# Tuning a minibinder against an autophagy-related protein

The target, a eukaryotic autophagy-related protein or one domain of it: MLVQVIVEKAGRSDVPDIDKKKYLVPADLCIGQFVYVVRKRIKLSAEKAIFVFVDNILPPSASLMSKIYEDHKDEDGFLYMTYSGENTFGSSENH

The starting binder, a 90-residue miniprotein: MTKEERKQIVKALLKLTKVAVMRIKKYEKAGNKEELKDWKKELKDLFIMLVKEGAFDKEGNAQGTEEEAKEYEEQLKDFTKEERKETMNQ

Computed backbone of the complex, before any changes:
Amino acid sequence: MLVQVIVEKAGRSDVPDIDKKKYLVPADLCIGQFVYVVRKRIKLSAEKAIFVFVDNILPPSASLMSKIYEDHKDEDGFLYMTYSGENTFGSSENH
Amino acid sequence: MTKEERKQIVKALLKLTKVAVMRIKKYEKAGNKEELKDWKKELKDLFIMLVKEGAFDKEGNAQGTEEEAKEYEEQLKDFTKEERKETMNQ
């Protein structure tokens, strides 16, 4: 089973743009494995981190892509993922 | 990067590469030139990453320990050494 994913940069993040936004991902891949691939595609320097959000939530790295897709897929059939160089996306609103 | 993190990257790249190989074969059979071009680009990008991680060399040979090389060859058996070499020469 394959899931359709769109990966986008968070608007104000200073990390590089990704050269490919659409992915067809095996359902049995965990998000942590997929994030490693995203990191390599944006050619991020070794000291920089990226954080990948789904619906403004940072999913646990062991979460299966199939589960995230089922819970968060858009009406258009794609799972939208947003990457940022900062782990505070949406978290400051909890104050 | 740790050895475990690198192992996870290689596993993910192998799985994504298998998907790209499967999609290329599908669109070759169907004669869909637009999708075929897009998937060939994706296959090249993924295989370059596998080479950069040291899982394969530029000639398409699996690398690492004997166990690792056997696993990588098995995972990509439908993507032949000749095809790997051709992909790197595009």
């Amino acid at each position: 089973m394959l899931v359709q994913v769109i990966v986008e940069k968070a608007g104000r993040s200073d990390v590089p743009d990704i050269d490919k936004k659409k992915y067809l991902v095996p359902a049995d891949l965990c998000i942590g494995q997929f994030v490693y691939v995203v990191r390599k595609r944006i050619k991020l320097s070794a000291e920089k981190a990226i954080f990948v959000f789904v619906d403004n939530i940072l999913p646990p790295s062991a979460s299966l892509m199939s589960k995230i897709y089922e819970d968060h897929k858009d009406e258009d059939g794609f799972l939208y993922m947003t990457y940022s160089g900062e782990n505070t996306f949406g978290s400051s609103e909890n104050h | 990067m740790t050895k475990e993190e690198r192992k996870q990257i290689v596993k993910a790249l192998l799985k994504l590469t298998k998907v790209a190989v499967m999609r290329i074969k599908k669109y070759e059979k169907a004669g869909n030139k637009e999708e075929l071009k897009d998937w060939k680009k994706e296959l090249k990008d993924l295989f370059i990453m596998l080479v950069k991680e040291g899982a394969f060399d530029k000639e398409g040979n699996a690398q690492g320990t004997e166990e690792e090389a056997k696993e990588y060859e098995e995972q990509l058996k439908d993507f032949t050494k000749e095809e790997r070499k051709e992909t790197m020469n595009q």

The target's site combines a helical face (Gln33, Tyr36, Val37, Lys40, Arg41), a nonpolar patch on strands (Leu2, Leu24, Val25, Pro26) and loop residues (Asp19, Lys20, Asp28, Leu29, Ala46). The binder meets it with helices 1 and 2.

All structures and outcomes here are computed rather than measured, so real binding may differ. Each design adds a mutation to the reference, the best binder so far, and is compared with it.

## 1. p.Leu13Arg

A note on p.Leu13Arg: it greatly weakens predicted affinity. In helix 1, the binder's Leu13 only grazes the target's Val37. The arginine variant cannot be placed reliably, so its contacts are unknown, but a long, charged side chain probably fits poorly beside valine.

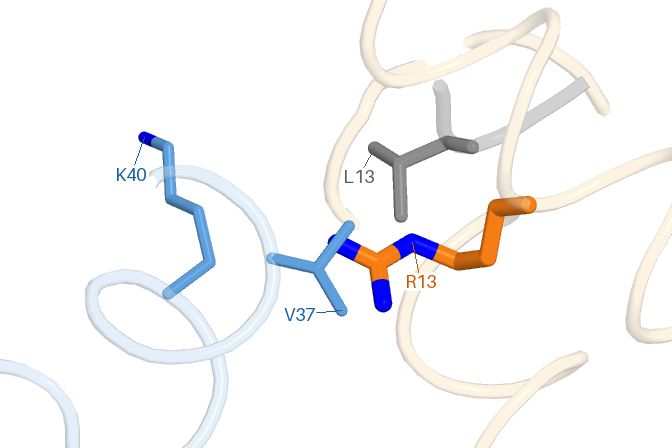
The p.Leu13Arg site, with the old side chain in gray, the new one in orange, and the target's Val37 and Lys40 in blue. Here and below, any dashes link polar atoms that lie close in one sampled model; a bond that most other predictions lack is treated as absent in the text.

## 2. p.Lys52Glu

Introduced into the binder, p.Lys52Glu gives a much improved predicted affinity. The lysine in helix 2 has no stable partner, whereas glutamate forms a salt bridge with the target's Lys40, against which the binder's Glu53 now also rests. Reversing the charge likely turns repulsion into attraction. This design becomes the reference.

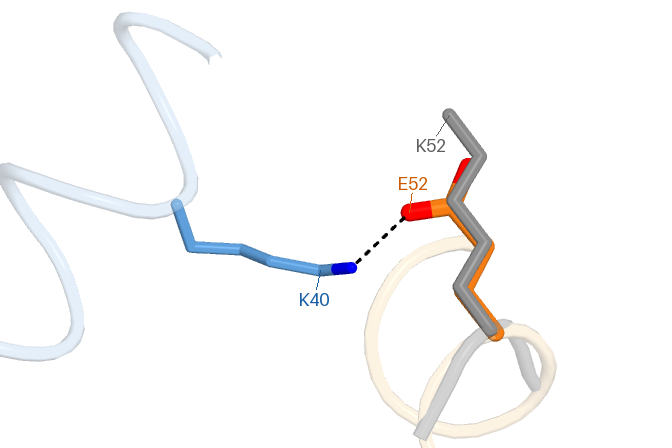
The p.Lys52Glu mutation beside the target's Lys40.

## 3. p.Glu53Ala

I'd call p.Glu53Ala a heavy loser for predicted binding. Glu53, in binder helix 2, lies against the target's Lys40 and pairs with its charge, and alanine does neither. Other contacts shift: the binder's Leu16 trades target Val37 for Pro26, and its Glu5 leaves target Tyr36. The missing salt bridge is the likeliest cause.

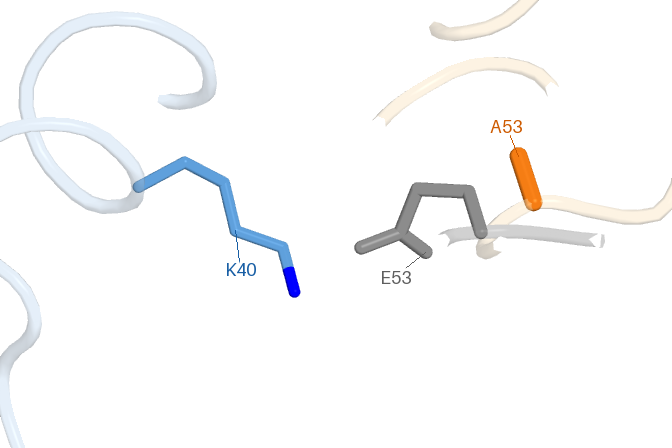
The p.Glu53Ala mutation with the target's Lys40.

## 4. p.Leu16Glu

With p.Leu16Glu in place, modelled binding falls sharply. The leucine in helix 1 sits against the target's Val37, while the variant has no dependable bound arrangement. Burying a carboxylate on this nonpolar surface would cost it its water without a good replacement.

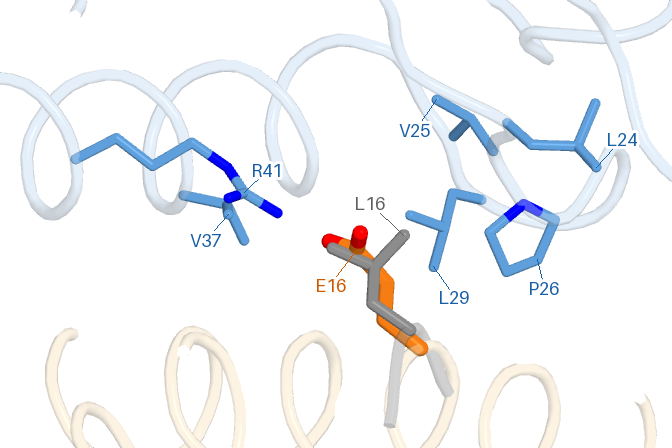
The p.Leu16Glu mutation among the target's Leu24, Val25, Pro26, Leu29, Val37 and Arg41.

## 5. p.Leu13Trp

The predicted interaction between the target and the p.Leu13Trp variant suffers badly. Leucine's light touch on the target's Val37 might suggest room to grow, yet the tryptophan variant finds no convincing fit. Since arginine also fares poorly here, size may matter as well as charge.

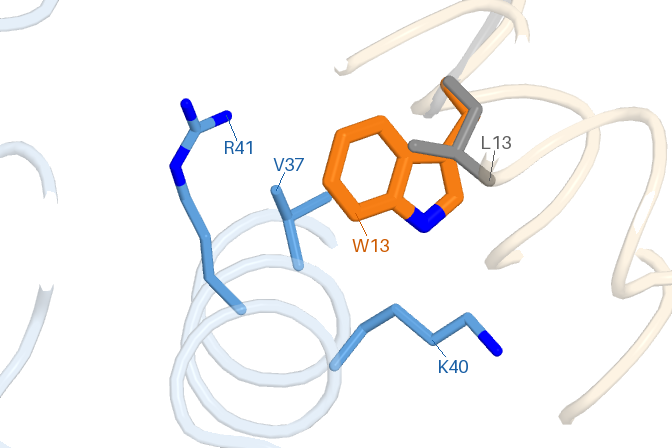
The p.Leu13Trp variant laid onto the earlier design's pose, with the target's Val37, Lys40 and Arg41.

## 6. p.Lys15Trp

As for p.Lys15Trp, it severely weakens computed affinity. Lys15, in binder helix 1, forms a salt bridge with the target's Asp28 and leans on its Leu29. With tryptophan, the binder's placement is uncertain. The rigid ring cannot keep the charge pair and may be too bulky for this loop.

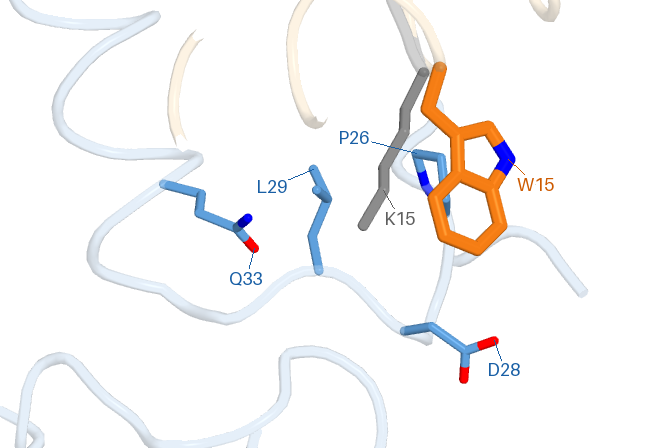
The p.Lys15Trp mutation near the target's Pro26, Asp28, Leu29 and Gln33.

## 7. p.Ala12Thr

Once in the binder, p.Ala12Thr leaves predicted affinity badly compromised. The alanine in helix 1 nestles against the target's Gln33. Threonine keeps that contact and reaches target Leu29, but binder Glu5 and Glu53 lose their packing against target Tyr36 and Lys40, respectively. The branched side chain may act as a wedge, adding contact locally while loosening the fit elsewhere.

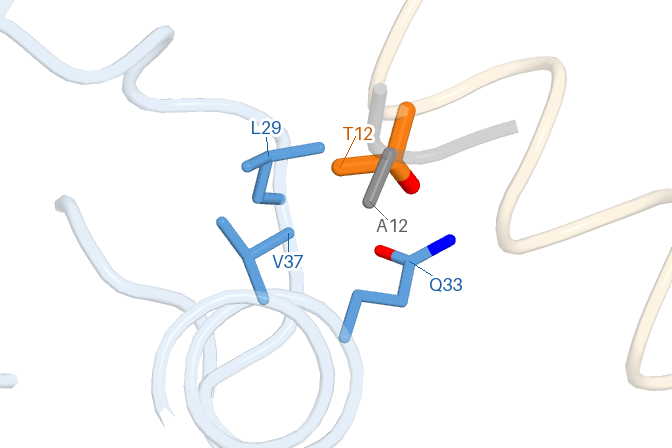
The p.Ala12Thr mutation with the target's Leu29, Gln33 and Val37.

## 8. p.Lys15Met

I'd call p.Lys15Met a winner for predicted binding. Methionine gives up lysine's salt bridge to the target's Asp28 but lies along its Pro26, Asp28 and Leu29, and the binder's Leu16 gains contact with target Val25. A flexible, nonpolar chain seems to follow this surface in a way tryptophan cannot. The new reference carries both p.Lys52Glu and p.Lys15Met.

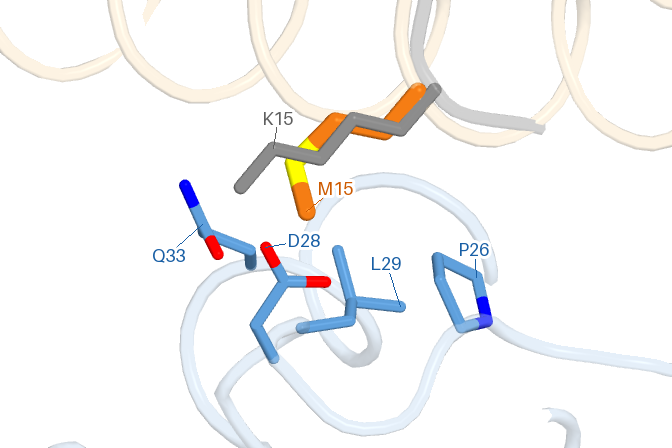
The p.Lys15Met mutation beside the target's Pro26, Asp28, Leu29 and Gln33.

## 9. p.Gln8Leu

With p.Gln8Leu in place, expected binding falls. The glutamine in helix 1 hydrogen-bonds to the target's Gln33 and touches its Tyr36. The leucine variant has a backbone hydrogen bond to that same glutamine but no longer meets the tyrosine from this position, which may explain the drop.

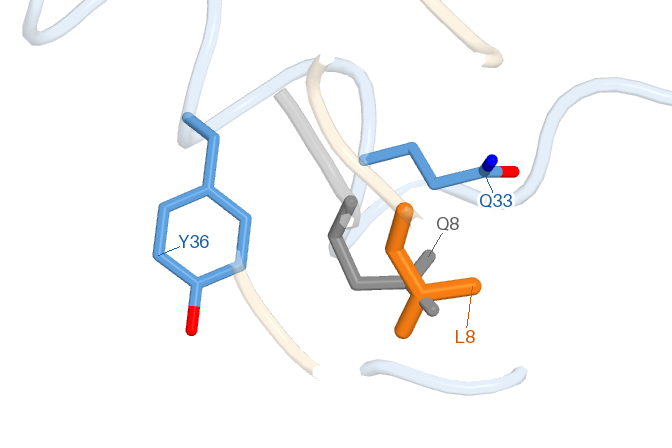
The p.Gln8Leu mutation with the target's Gln33 and Tyr36.

## 10. p.Ile9Lys

The modelled interaction between the target and the p.Ile9Lys variant suffers greatly. Both side chains reach the target's Tyr36 from helix 1, but the surroundings rearrange. The binder's Glu5 and Gln8 come off that ring, its Leu13 and Glu53 engage it instead, and Glu53 stops resting against target Lys40. A positive charge so near that lysine is plausibly disruptive.

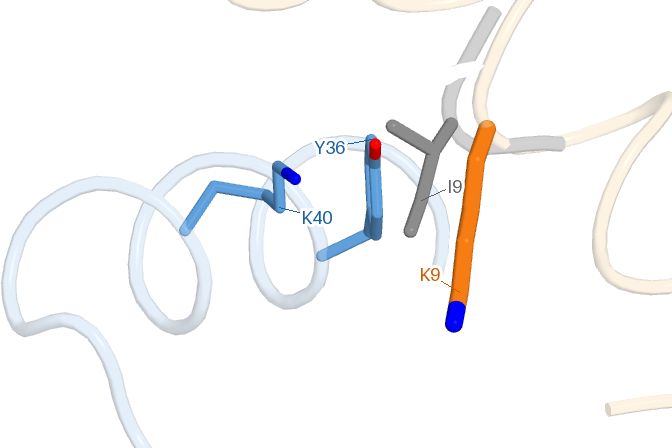
The p.Ile9Lys mutation near the target's Tyr36 and Lys40.

## 11. p.Glu53Asn

A note on p.Glu53Asn: it sharply weakens predicted affinity. Asparagine loses glutamate's packing and salt bridge with the target's Lys40, and the bridge from the binder's Glu52 goes too. A shorter, neutral side chain is apparently no substitute, even when polar.

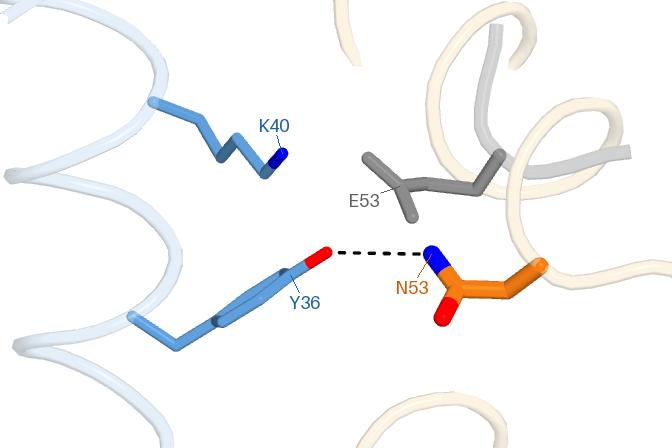
The p.Glu53Asn mutation with the target's Tyr36 and Lys40.

## 12. p.Ile9Leu

Introduced into the binder, p.Ile9Leu gives a greatly improved computed affinity. In the reference, isoleucine contacts only the target's Tyr36, while leucine also reaches its Val37 and Lys40. The two side chains are isomers, so the gain probably comes from shape, with leucine branching farther from the backbone. This mutation joins the reference.

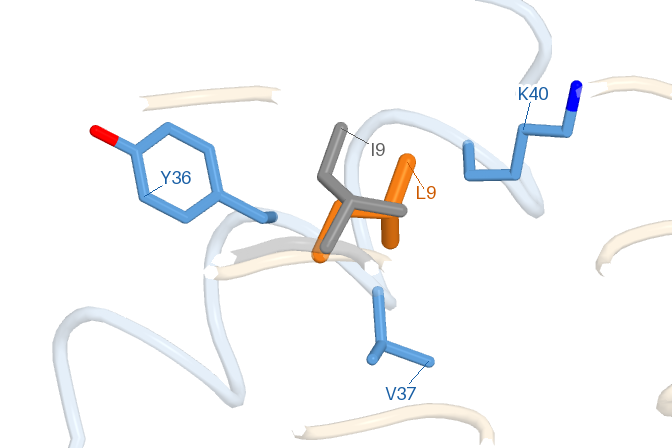
The p.Ile9Leu mutation among the target's Tyr36, Val37 and Lys40.

## 13. p.Gln8Thr

I'd call p.Gln8Thr about neutral for predicted binding. Threonine drops the hydrogen bond to the target's Gln33 yet still touches both it and Tyr36, and the binder's Glu5 gains a hydrogen bond to that tyrosine. Taken with p.Gln8Leu, this suggests that contact with the ring is worth keeping. The reference retains glutamine.

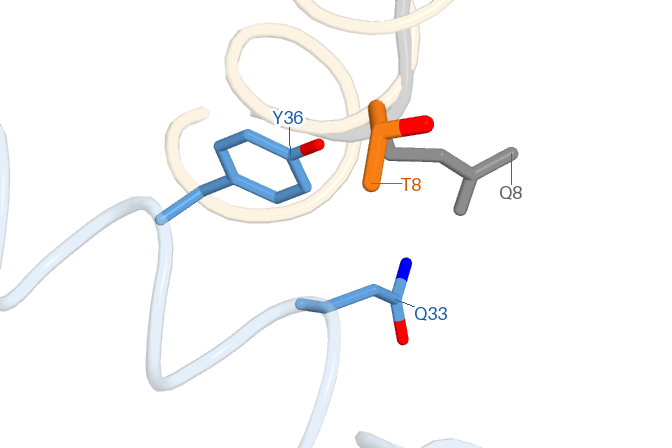
The p.Gln8Thr mutation beside the target's Gln33 and Tyr36.

## 14. p.Val21Lys

With p.Val21Lys in place, modelled binding stays roughly level. Neither side chain at this helix 1 position makes lasting contact with the target, which probably explains the tolerance. The binder's Met22 loses touch with target Leu2 at little apparent cost. The reference is unchanged.

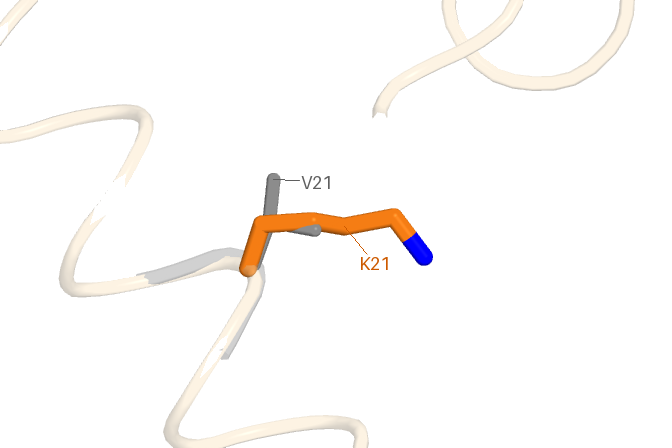
The p.Val21Lys mutation, with no target residue close enough to draw.

## 15. p.Glu53Trp

The predicted interaction between the target and the p.Glu53Trp variant suffers heavily. Tryptophan still lies against the target's Lys40 but cannot form the salt bridge, and the binder's Met49 and Glu52 lose their packing on that lysine. As with alanine and asparagine, the absent negative charge looks like the main problem.

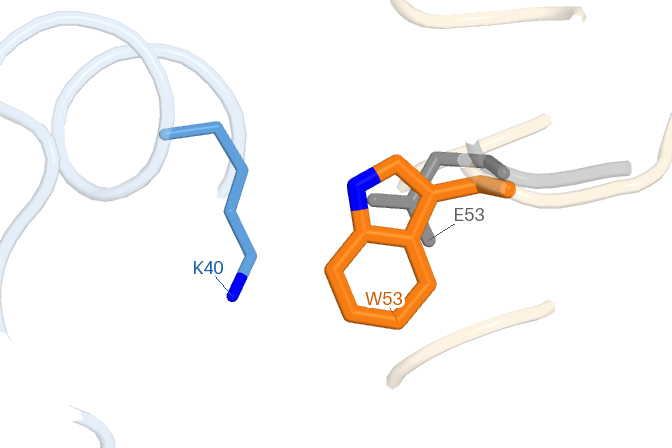
The p.Glu53Trp mutation next to the target's Lys40.

## 16. p.Glu42Lys

As for p.Glu42Lys, it greatly weakens expected affinity. The glutamate in helix 2 touches the target's Lys20 and forms a salt bridge with its Arg41. Lysine keeps the first contact but loses the bridge, and is likely repelled by both basic neighbours.

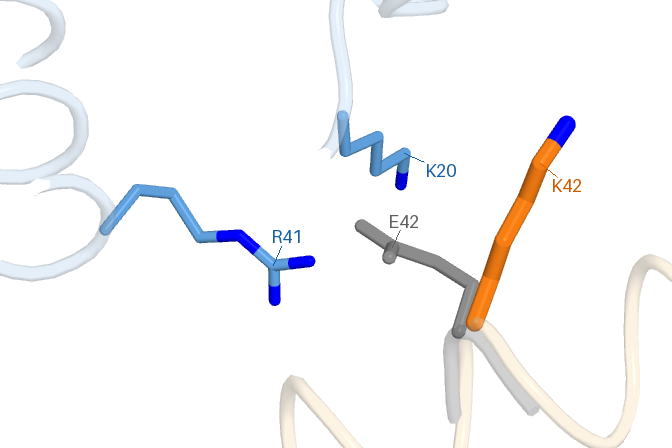
The p.Glu42Lys mutation with the target's Lys20 and Arg41.

## What this target wants from a binder

The best overall is design 12, which combines p.Ile9Leu, p.Lys15Met and p.Lys52Glu. Its interface is modelled with confidence, and its predicted binding is far better than the starting binder's.

Its sequence: MTKEERKQLVKALLMLTKVAVMRIKKYEKAGNKEELKDWKKELKDLFIMLVEEGAFDKEGNAQGTEEEAKEYEEQLKDFTKEERKETMNQ

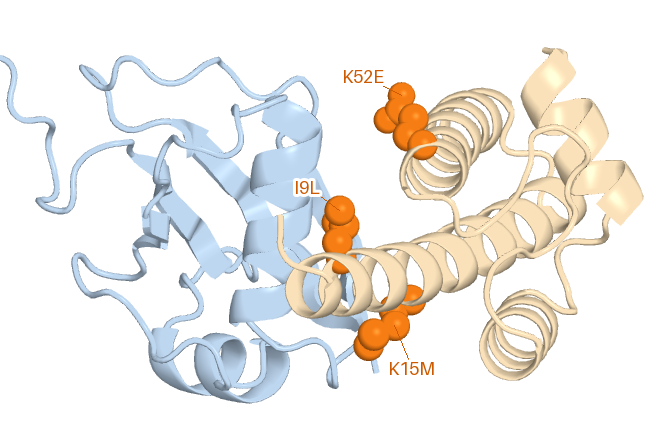
The whole final complex, with the target in pale blue, the binder in pale orange, and the side chains that differ from the start as orange spheres.

On binder helix 1, the predictions favor well-fitted nonpolar side chains: leucine at 9 against the target's Tyr36, Val37 and Lys40, methionine at 15 along its Pro26, Asp28 and Leu29, and leucine at 16 on its Val25 and Val37. They prefer a small alanine at 12 and leucine at 13. Position 8 accepts glutamine or threonine, both of which touch target Tyr36, and position 21 tolerates lysine.

On helix 2, they favor acids facing the target's basic residues: glutamate at 42 for Arg41, and at 52 and 53 for Lys40.

The predictions argue against arginine or tryptophan at binder position 13, lysine at 9, glutamate at 16, leucine at 8, and added bulk such as threonine at 12 or tryptophan at 15. They also disfavor positive charge at 42 or 52, and losing the acid at 53.